Side-chain swaps in a nanobody against a RanBP2-type domain protein

The starting design was a 124-residue nanobody that sat with its CDR3 along a strand near the target's N-terminus and its CDR2 against a helix. The target was a RanBP2-type domain-containing protein from Gammaproteobacteria, possibly a single domain of it. All structures and binding outcomes described here came from computation, and none was measured.

Target sequence: MKQIYTHENIVILHSVRNILAMNDIESFVKNEHTIPAGARHGINNIFHELWILNDQDYDKAAALIDTEIENPIVRDPWVCGDCNEENEGSFDVCWKCQSVPA

Starting nanobody sequence: QVQLQESGGGLVQTGGSLRLSCKASGRLSNLETLAWSRQAPGKQREFVASIRGITGITYYSGSVKGRFTVSRDNAKETVYLQMNDLKPEDSAVYYCAAAEHLVGSYSVEPYDYWGRGTQVTVSS

In silico complex, binder last:
Amino acid sequence: MKQIYTHENIVILHSVRNILAMNDIESFVKNEHTIPAGARHGINNIFHELWILNDQDYDKAAALIDTEIENPIVRDPWVCGDCNEENEGSFDVCWKCQSVPA
Amino acid sequence: QVQLQESGGGLVQTGGSLRLSCKASGRLSNLETLAWSRQAPGKQREFVASIRGITGITYYSGSVKGRFTVSRDNAKETVYLQMNDLKPEDSAVYYCAAAEHLVGSYSVEPYDYWGRGTQVTVSS
Repeated sequence: MKQIYTHENIVILHSVRNILAMNDIESFVKNEHTIPAGARHGINNIFHELWILNDQDYDKAAALIDTEIENPIVRDPWVCGDCNEENEGSFDVCWKCQSVPA
Repeated sequence: QVQLQESGGGLVQTGGSLRLSCKASGRLSNLETLAWSRQAPGKQREFVASIRGITGITYYSGSVKGRFTVSRDNAKETVYLQMNDLKPEDSAVYYCAAAEHLVGSYSVEPYDYWGRGTQVTVSS
């Protein structure tokens, strides 16, 4: 087991966990909300740790975090040519009819 | 245990440049995220820049992007912050921080190791 990520915002940490799970990387959250303040060098906020179970997943997990969370590719919204539904730029296929753009 | 020590701060005029250094007492190559943050009097600490250990990917706050460059030299166990085109609003205590894992980009915390800070003052 190896620590891969930390963040003060639990919502972001769970987003990272979900992305790892979608890519078949097992992970768990450690040091949840009940950790006493000041456990580490007087750092003034409670933070959340994400750990991966298999150390061999480290490089893949780190790359996914940087590409999907830290530096995501964001495109303009687009309209599906088949069903005329508007899609957010992050969608590779239409959310309604599953058609690809062009 | 890693100790971090910043240097290179000082007084500079608007439009000037400074290079901050952060020397690590341990091996820099064992640190996955290295970051600079800053805090002006009466303000919250804010993220400035960070650099990944293995990949070298860098992240910058919008206020410094294009003017500041973070880099690392593992042979010298040192992280640098090159600050160009300095403005009065860049005046702050600048802190070096590090973690052995990825820390969310743009986060001011949580880091495992912190330096004592170095003062940068930009006069108009």

Numbering runs sequentially along each chain rather than by an antibody scheme. In CDR3, Leu102 and Gly104 made backbone hydrogen bonds to the target strand at Ile4 and Thr6. At the target helix, Arg52 of CDR2 formed a salt bridge with Asp66, and Glu32 of CDR1 hydrogen-bonded to Tyr58. Each mutant was made from, and compared with, the best design so far, called the parent.

The first mutant combined P110Y and Y111G in CDR3. Pro110 had rested on the target's Thr6 and Phe47, while Tyr111 had no stable contact. Predicted affinity was about unchanged. Tyr110 covered the same residues, suggesting that one ring could stand in for another, although the pose shifted and the nanobody's Glu32 lost its bond to Tyr58.

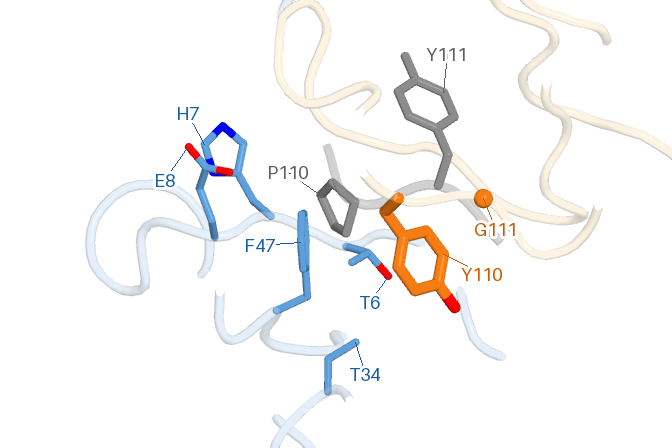
P110Y and Y111G near target Thr6, Glu8 and Phe47, with old side chains gray, new ones orange and target residues blue. Only one of the repeated predictions is pictured each time, with dashes for its possible hydrogen bonds; some don't hold up in repeat predictions, and the text doesn't count them.

The next paired E32G in CDR1 with S105P in CDR3. Glu32 had bonded to the target's Tyr58, and Ser105 to Glu70 through both backbone and side chain. Predicted binding held roughly steady. Those bonds disappeared, but Pro105 still lay against Glu70, and the nanobody's Tyr59 traded its bond to Asp66 for bonds to Glu70 and Asn71, which may have compensated.

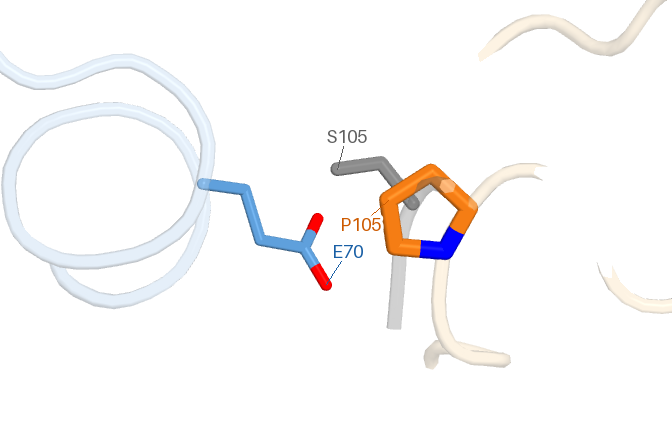
S105P beside target Glu70.

Y111D placed an acid at a CDR3 position that had made no lasting contact. The swap was predicted to weaken binding, and no reliable pose emerged. Contacts did not explain this, though the new charge may have disturbed the loop.

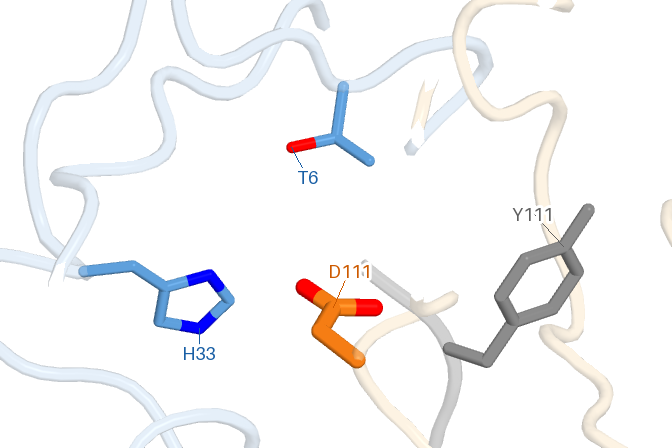
Y111D with target Thr6 and His33.

E109Y replaced a CDR3 glutamate that had hydrogen-bonded to the target's Asn45. Predicted affinity increased, and this mutant became the parent. Tyr109 lay against the target's His41 and Phe47. An aromatic ring probably suited these neighbors better than a carboxylate, which is costly to remove from water.

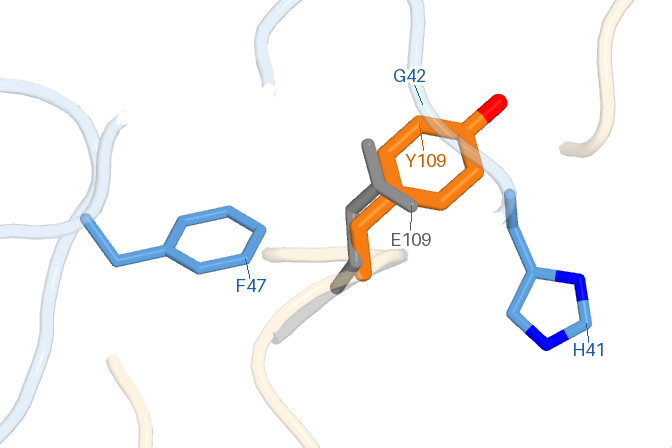
E109Y with target His41, Gly42 and Phe47.

E100M and H101S were tried together in CDR3. The backbone of Glu100 had bonded to the target's Tyr58, while His101 had bonded to Gln3 and covered Gln3, Ile4 and Thr6. The mutant was predicted to bind more weakly. Met100 only grazed Tyr58, and the smaller Ser101 kept the Gln3 bond but no longer reached Thr6. Either loss could have been responsible.

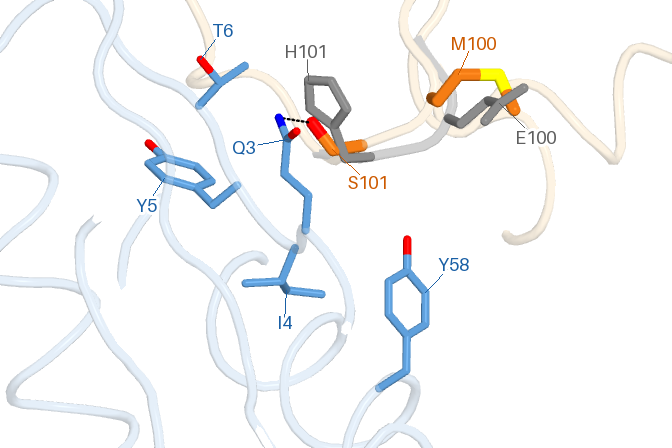
E100M and H101S with target Gln3, Ile4, Thr6 and Tyr58.

G104I added a branched side chain where the CDR3 backbone had paired with the target's Thr6. Predicted affinity decreased sharply, and the complex could not be modelled with confidence. Branching so near the main chain may have prevented the conformation that glycine used to pair with the strand.

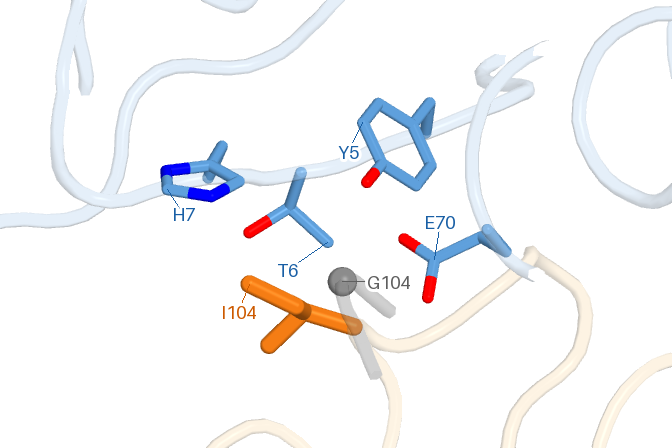
G104I with target Tyr5, Thr6, His7 and Glu70.

P110S removed the proline ring that had rested on the target's Thr6 and Phe47. This was expected to hurt binding. Ser110 kept both contacts and added a backbone bond to Thr6, while the nanobody's Tyr109 reached Glu8. However, its Arg52 and Val103 lost packing against Asp66 and Thr6, respectively. A small polar residue may have supported the loop less well than a ring.

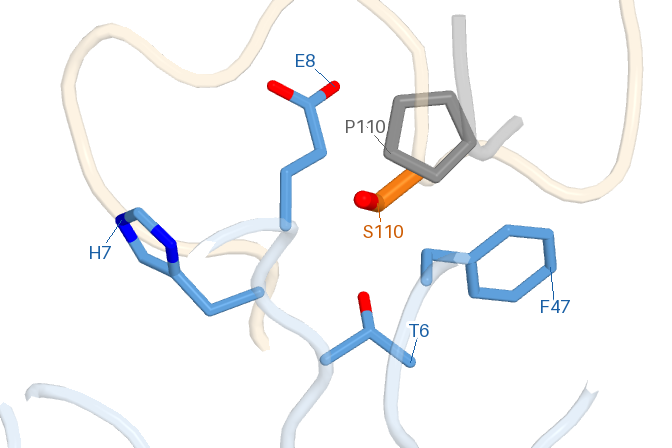
P110S with target Thr6, Glu8 and Phe47.

Another mutant joined I57V in CDR2 to D112Q in CDR3. Ile57 had leaned on the target's Asp66, and Asp112 had only brushed Pro36 and Ala37. The pair was predicted to diminish binding greatly. With no dependable pose, neither a cause nor a single responsible swap could be identified.

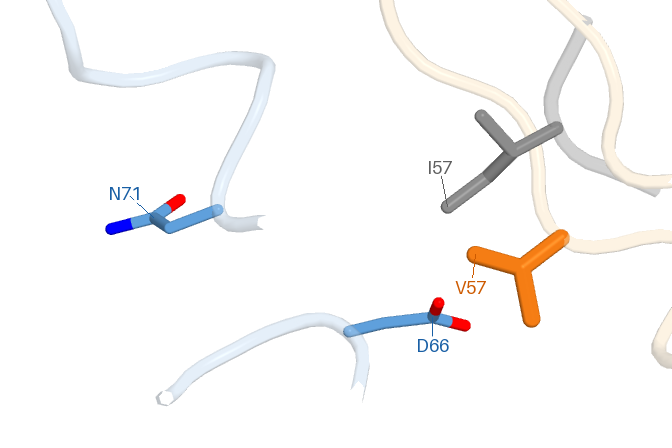
I57V with target Asp66 and Asn71.

G104S put a small polar side chain on the glycine that had paired with the target's Thr6. Predicted affinity decreased. Ser104 touched Tyr5 and hydrogen-bonded to His7, but the backbone bond to Thr6 was gone. The pose shifted, and the nanobody's Glu32 and His101 lost their bonds to Tyr58 and Gln3, although His101 gained one to Thr6. The new contacts apparently did not repay the disruption.

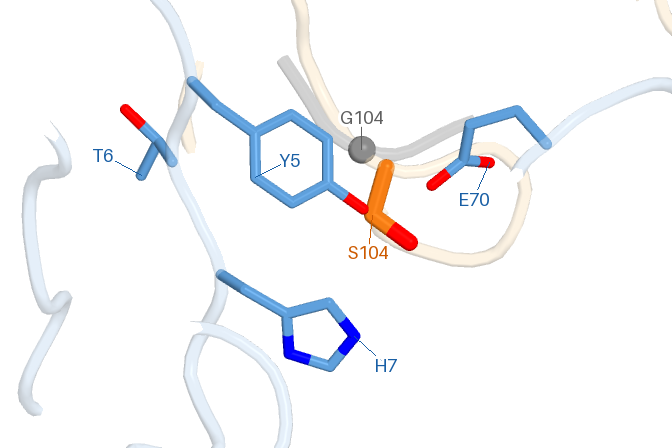
G104S with target Tyr5, Thr6, His7 and Glu70.

I54V shortened a CDR2 side chain that had touched the target's Tyr58. The mutant was predicted to bind more tightly and became the parent, retaining E109Y. Val54 contacted Asp59 and Ala62 as well as Tyr58. Losing one carbon probably let it settle more closely against the helix.

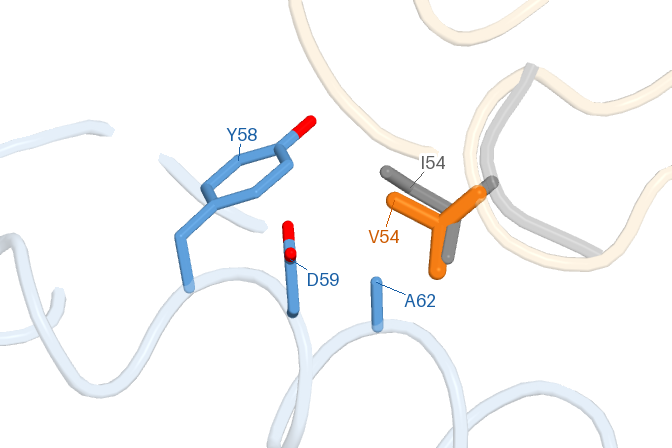
I54V with target Tyr58, Asp59 and Ala62.

G104R and S105A changed adjacent CDR3 residues that had hydrogen-bonded to the target's Thr6 and Glu70, respectively. Predicted affinity stayed about level. Arg104 gave up the Thr6 bond but lay along Tyr5 and His7 and formed a salt bridge with Glu8. Ala105 kept only the backbone bond to Glu70. The new charge pair may have offset the lost bonds.

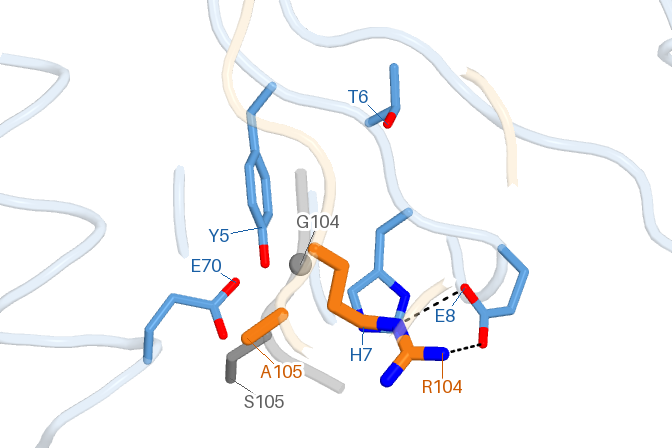
G104R and S105A with target Tyr5, His7, Glu8 and Glu70.

I57V was next combined with S105G. In this parent, Ile57 had contacted the target's Asp66 and Asn71, and Ser105 had bonded to Glu70. The swaps were predicted to weaken binding. Val57 made no stable contact, and Gly105 retained only the backbone bond. Both mutants containing Val57 had fared poorly, hinting that isoleucine's reach mattered here, but the swap was never tested alone.

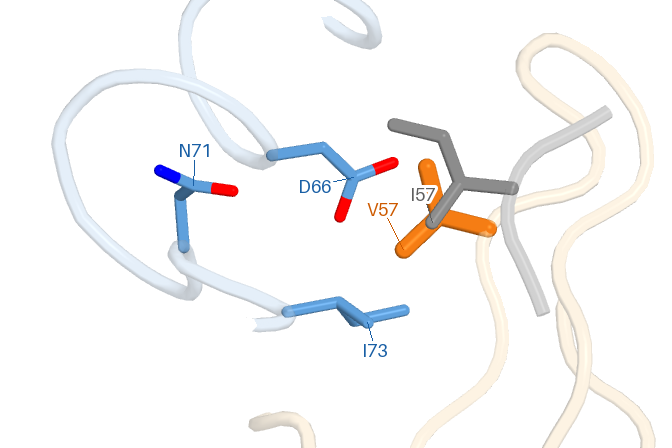
I57V with target Asp66, Asn71 and Ile73.

E100Y put a ring on the CDR3 residue whose backbone had bonded to the target's Tyr58. It was expected to hurt binding. That bond survived, and the nanobody's Ser107 gained one to Glu8, so the contacts offered no explanation. Glutamate may have helped to shape the loop.

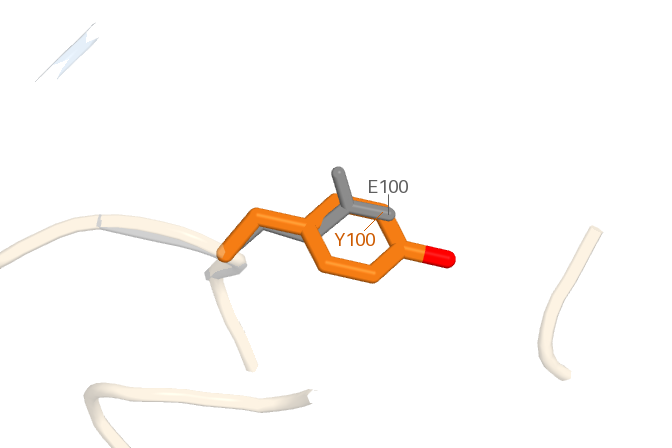
E100Y, with no target residue near enough to be drawn.

L102I and P110D altered both ends of the CDR3 contact surface. Leu102 had paired with the target strand while touching Ile4, Tyr5, Ala62 and Ile65, and Pro110 had rested on Thr6 and Phe47. Predicted affinity fell. Ile102 kept the backbone bonds but lost packing on Ile4, Asp110 set a charge against Phe47, and the nanobody's Glu32 and Ile57 lost helix contacts. A poorer hydrophobic fit at either site was plausible.

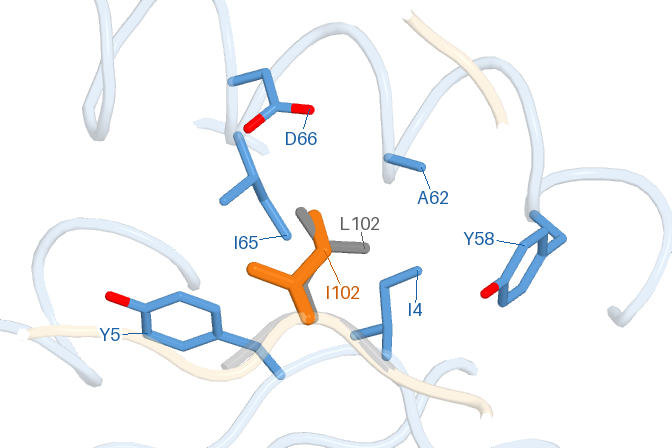
L102I with target Ile4, Tyr5, Ala62 and Ile65.

G104R was then made alone, replacing the glycine bonded to the target's Thr6. Predicted binding changed little. Arg104 again exchanged that bond for packing on Tyr5 and His7 and a salt bridge with Glu8. Unlike serine or isoleucine, a long, positive side chain could apparently recover what glycine had provided. The similar result with S105A suggested that the nanobody's Ser105 hydroxyl contributed little in that setting.

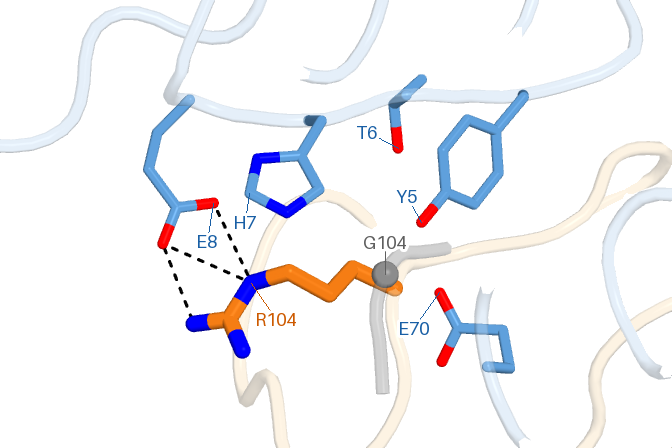
G104R with target Tyr5, Thr6, His7 and Glu8.

Y106G and S107L changed the middle of CDR3, where Tyr106 had lacked stable contacts and Ser107 had only skimmed the target's His7 and Glu8. The pair was predicted to boost binding and joined E109Y and I54V in the new parent. The Gly106 backbone bonded to the target's Gln98, and Leu107 nestled against His7, Glu8 and Val93. Glycine may have freed the loop to turn while leucine buried more surface, but their contributions were not separated.

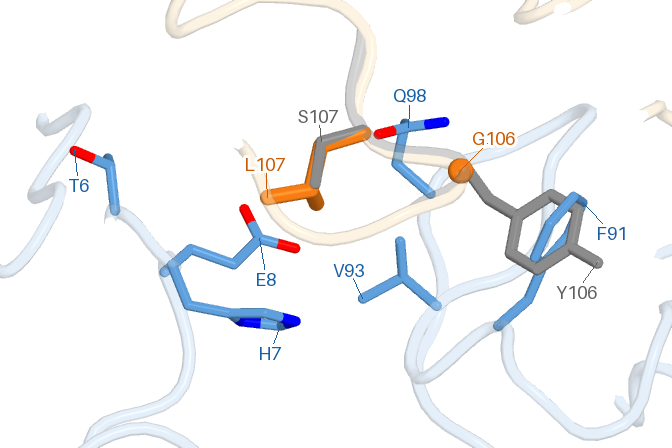
Y106G and S107L with target His7, Glu8, Val93 and Gln98.

V108L lengthened a CDR3 residue that, in this parent, had packed against the target's Gln98 and bonded to it through the backbone. The mutant was predicted to bind more weakly. Leu108 held no stable contact, although the nanobody's Ile57 gained packing on Asp66. The compact valine probably fitted beside Gln98 in a way leucine could not.

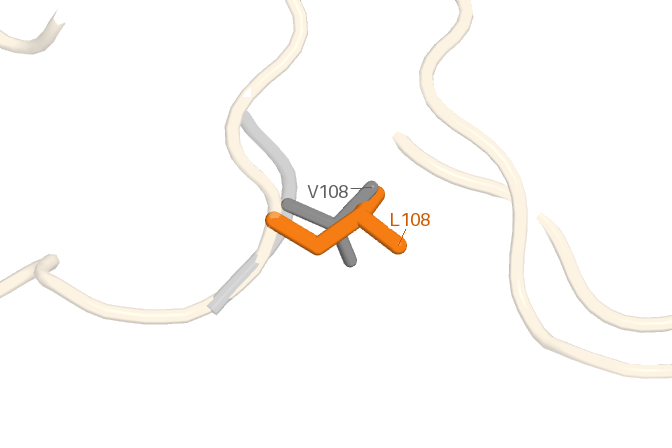
V108L, with no target residue within drawing range.

G104R was also tried on this parent, where Gly104 had still paired with the target's Thr6. This time predicted affinity decreased. Arg104 formed salt bridges with both Glu8 and Asp92, but the Thr6 bond was lost, as were bonds from the nanobody's Glu32 to Tyr58 and Tyr59 to Asp66. With the neighboring loop changed, accommodating arginine seemed to cost more at the helix than its charge pairs returned.

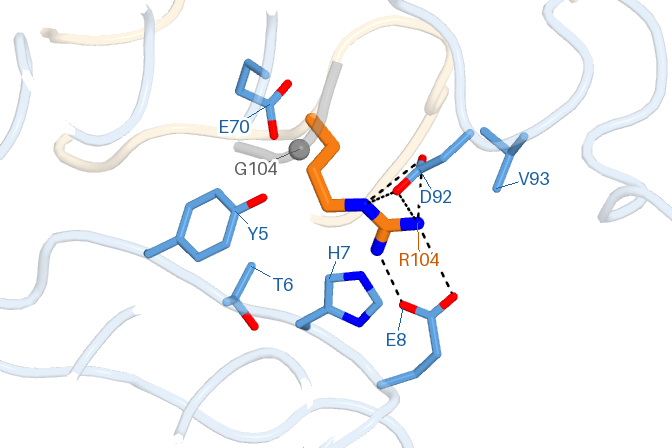
G104R with target Tyr5, His7, Glu8, Glu70 and Asp92.

The best design overall carried I54V, Y106G, S107L and E109Y. It was predicted to bind much more tightly than the starting design, with moderate confidence in the modelled interface.

Final nanobody sequence: QVQLQESGGGLVQTGGSLRLSCKASGRLSNLETLAWSRQAPGKQREFVASIRGVTGITYYSGSVKGRFTVSRDNAKETVYLQMNDLKPEDSAVYYCAAAEHLVGSGLVYPYDYWGRGTQVTVSS

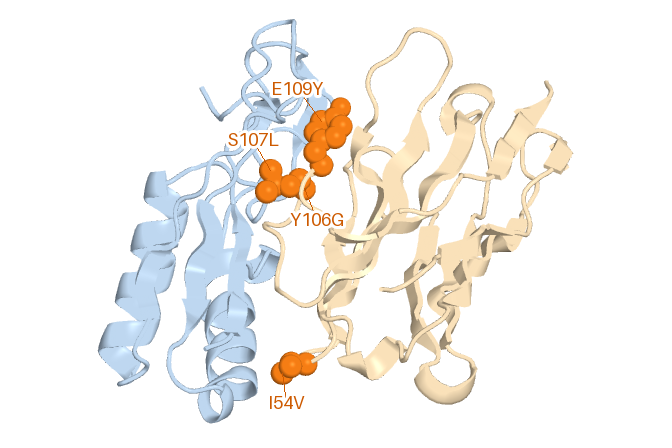
The final complex, with the target pale blue, the nanobody pale orange and side chains that differ from the start as orange spheres.

The predictions favored a binder that paired its backbone with the target strand at Ile4 and Thr6. Nanobody Leu102 did so while packing on Tyr5, Ala62 and Ile65, flanked by His101 at Gln3 and by Gly104, which no replacement improved. Around the target's Phe47, rings were preferred, as in Tyr109 and Pro110. The patch formed by target His7, Glu8, Val93 and Gln98 suited Gly106 together with Leu107, followed by a compact Val108.

On the target helix, the predictions favored a small hydrophobic residue, Val54, against Tyr58 and Ala62. The acidic Asp66 and Glu70 were met by the nanobody's Arg52, Thr55, Tyr59 and Ser105. Its framework also contributed, with Phe47 against target Phe91 and Trp95 and Lys65 paired with Glu88, although these positions were never varied.

The predictions argued against isoleucine or serine at nanobody position 104, and against arginine there once Gly106 and Leu107 were present. They also disfavored serine at 110, aspartate at 111, tyrosine at 100, leucine at 108 and, less certainly, shortening Ile57. Overall, they favored close-fitting nonpolar contacts over extra hydrogen bonds or salt bridges that came at the expense of the strand pairing.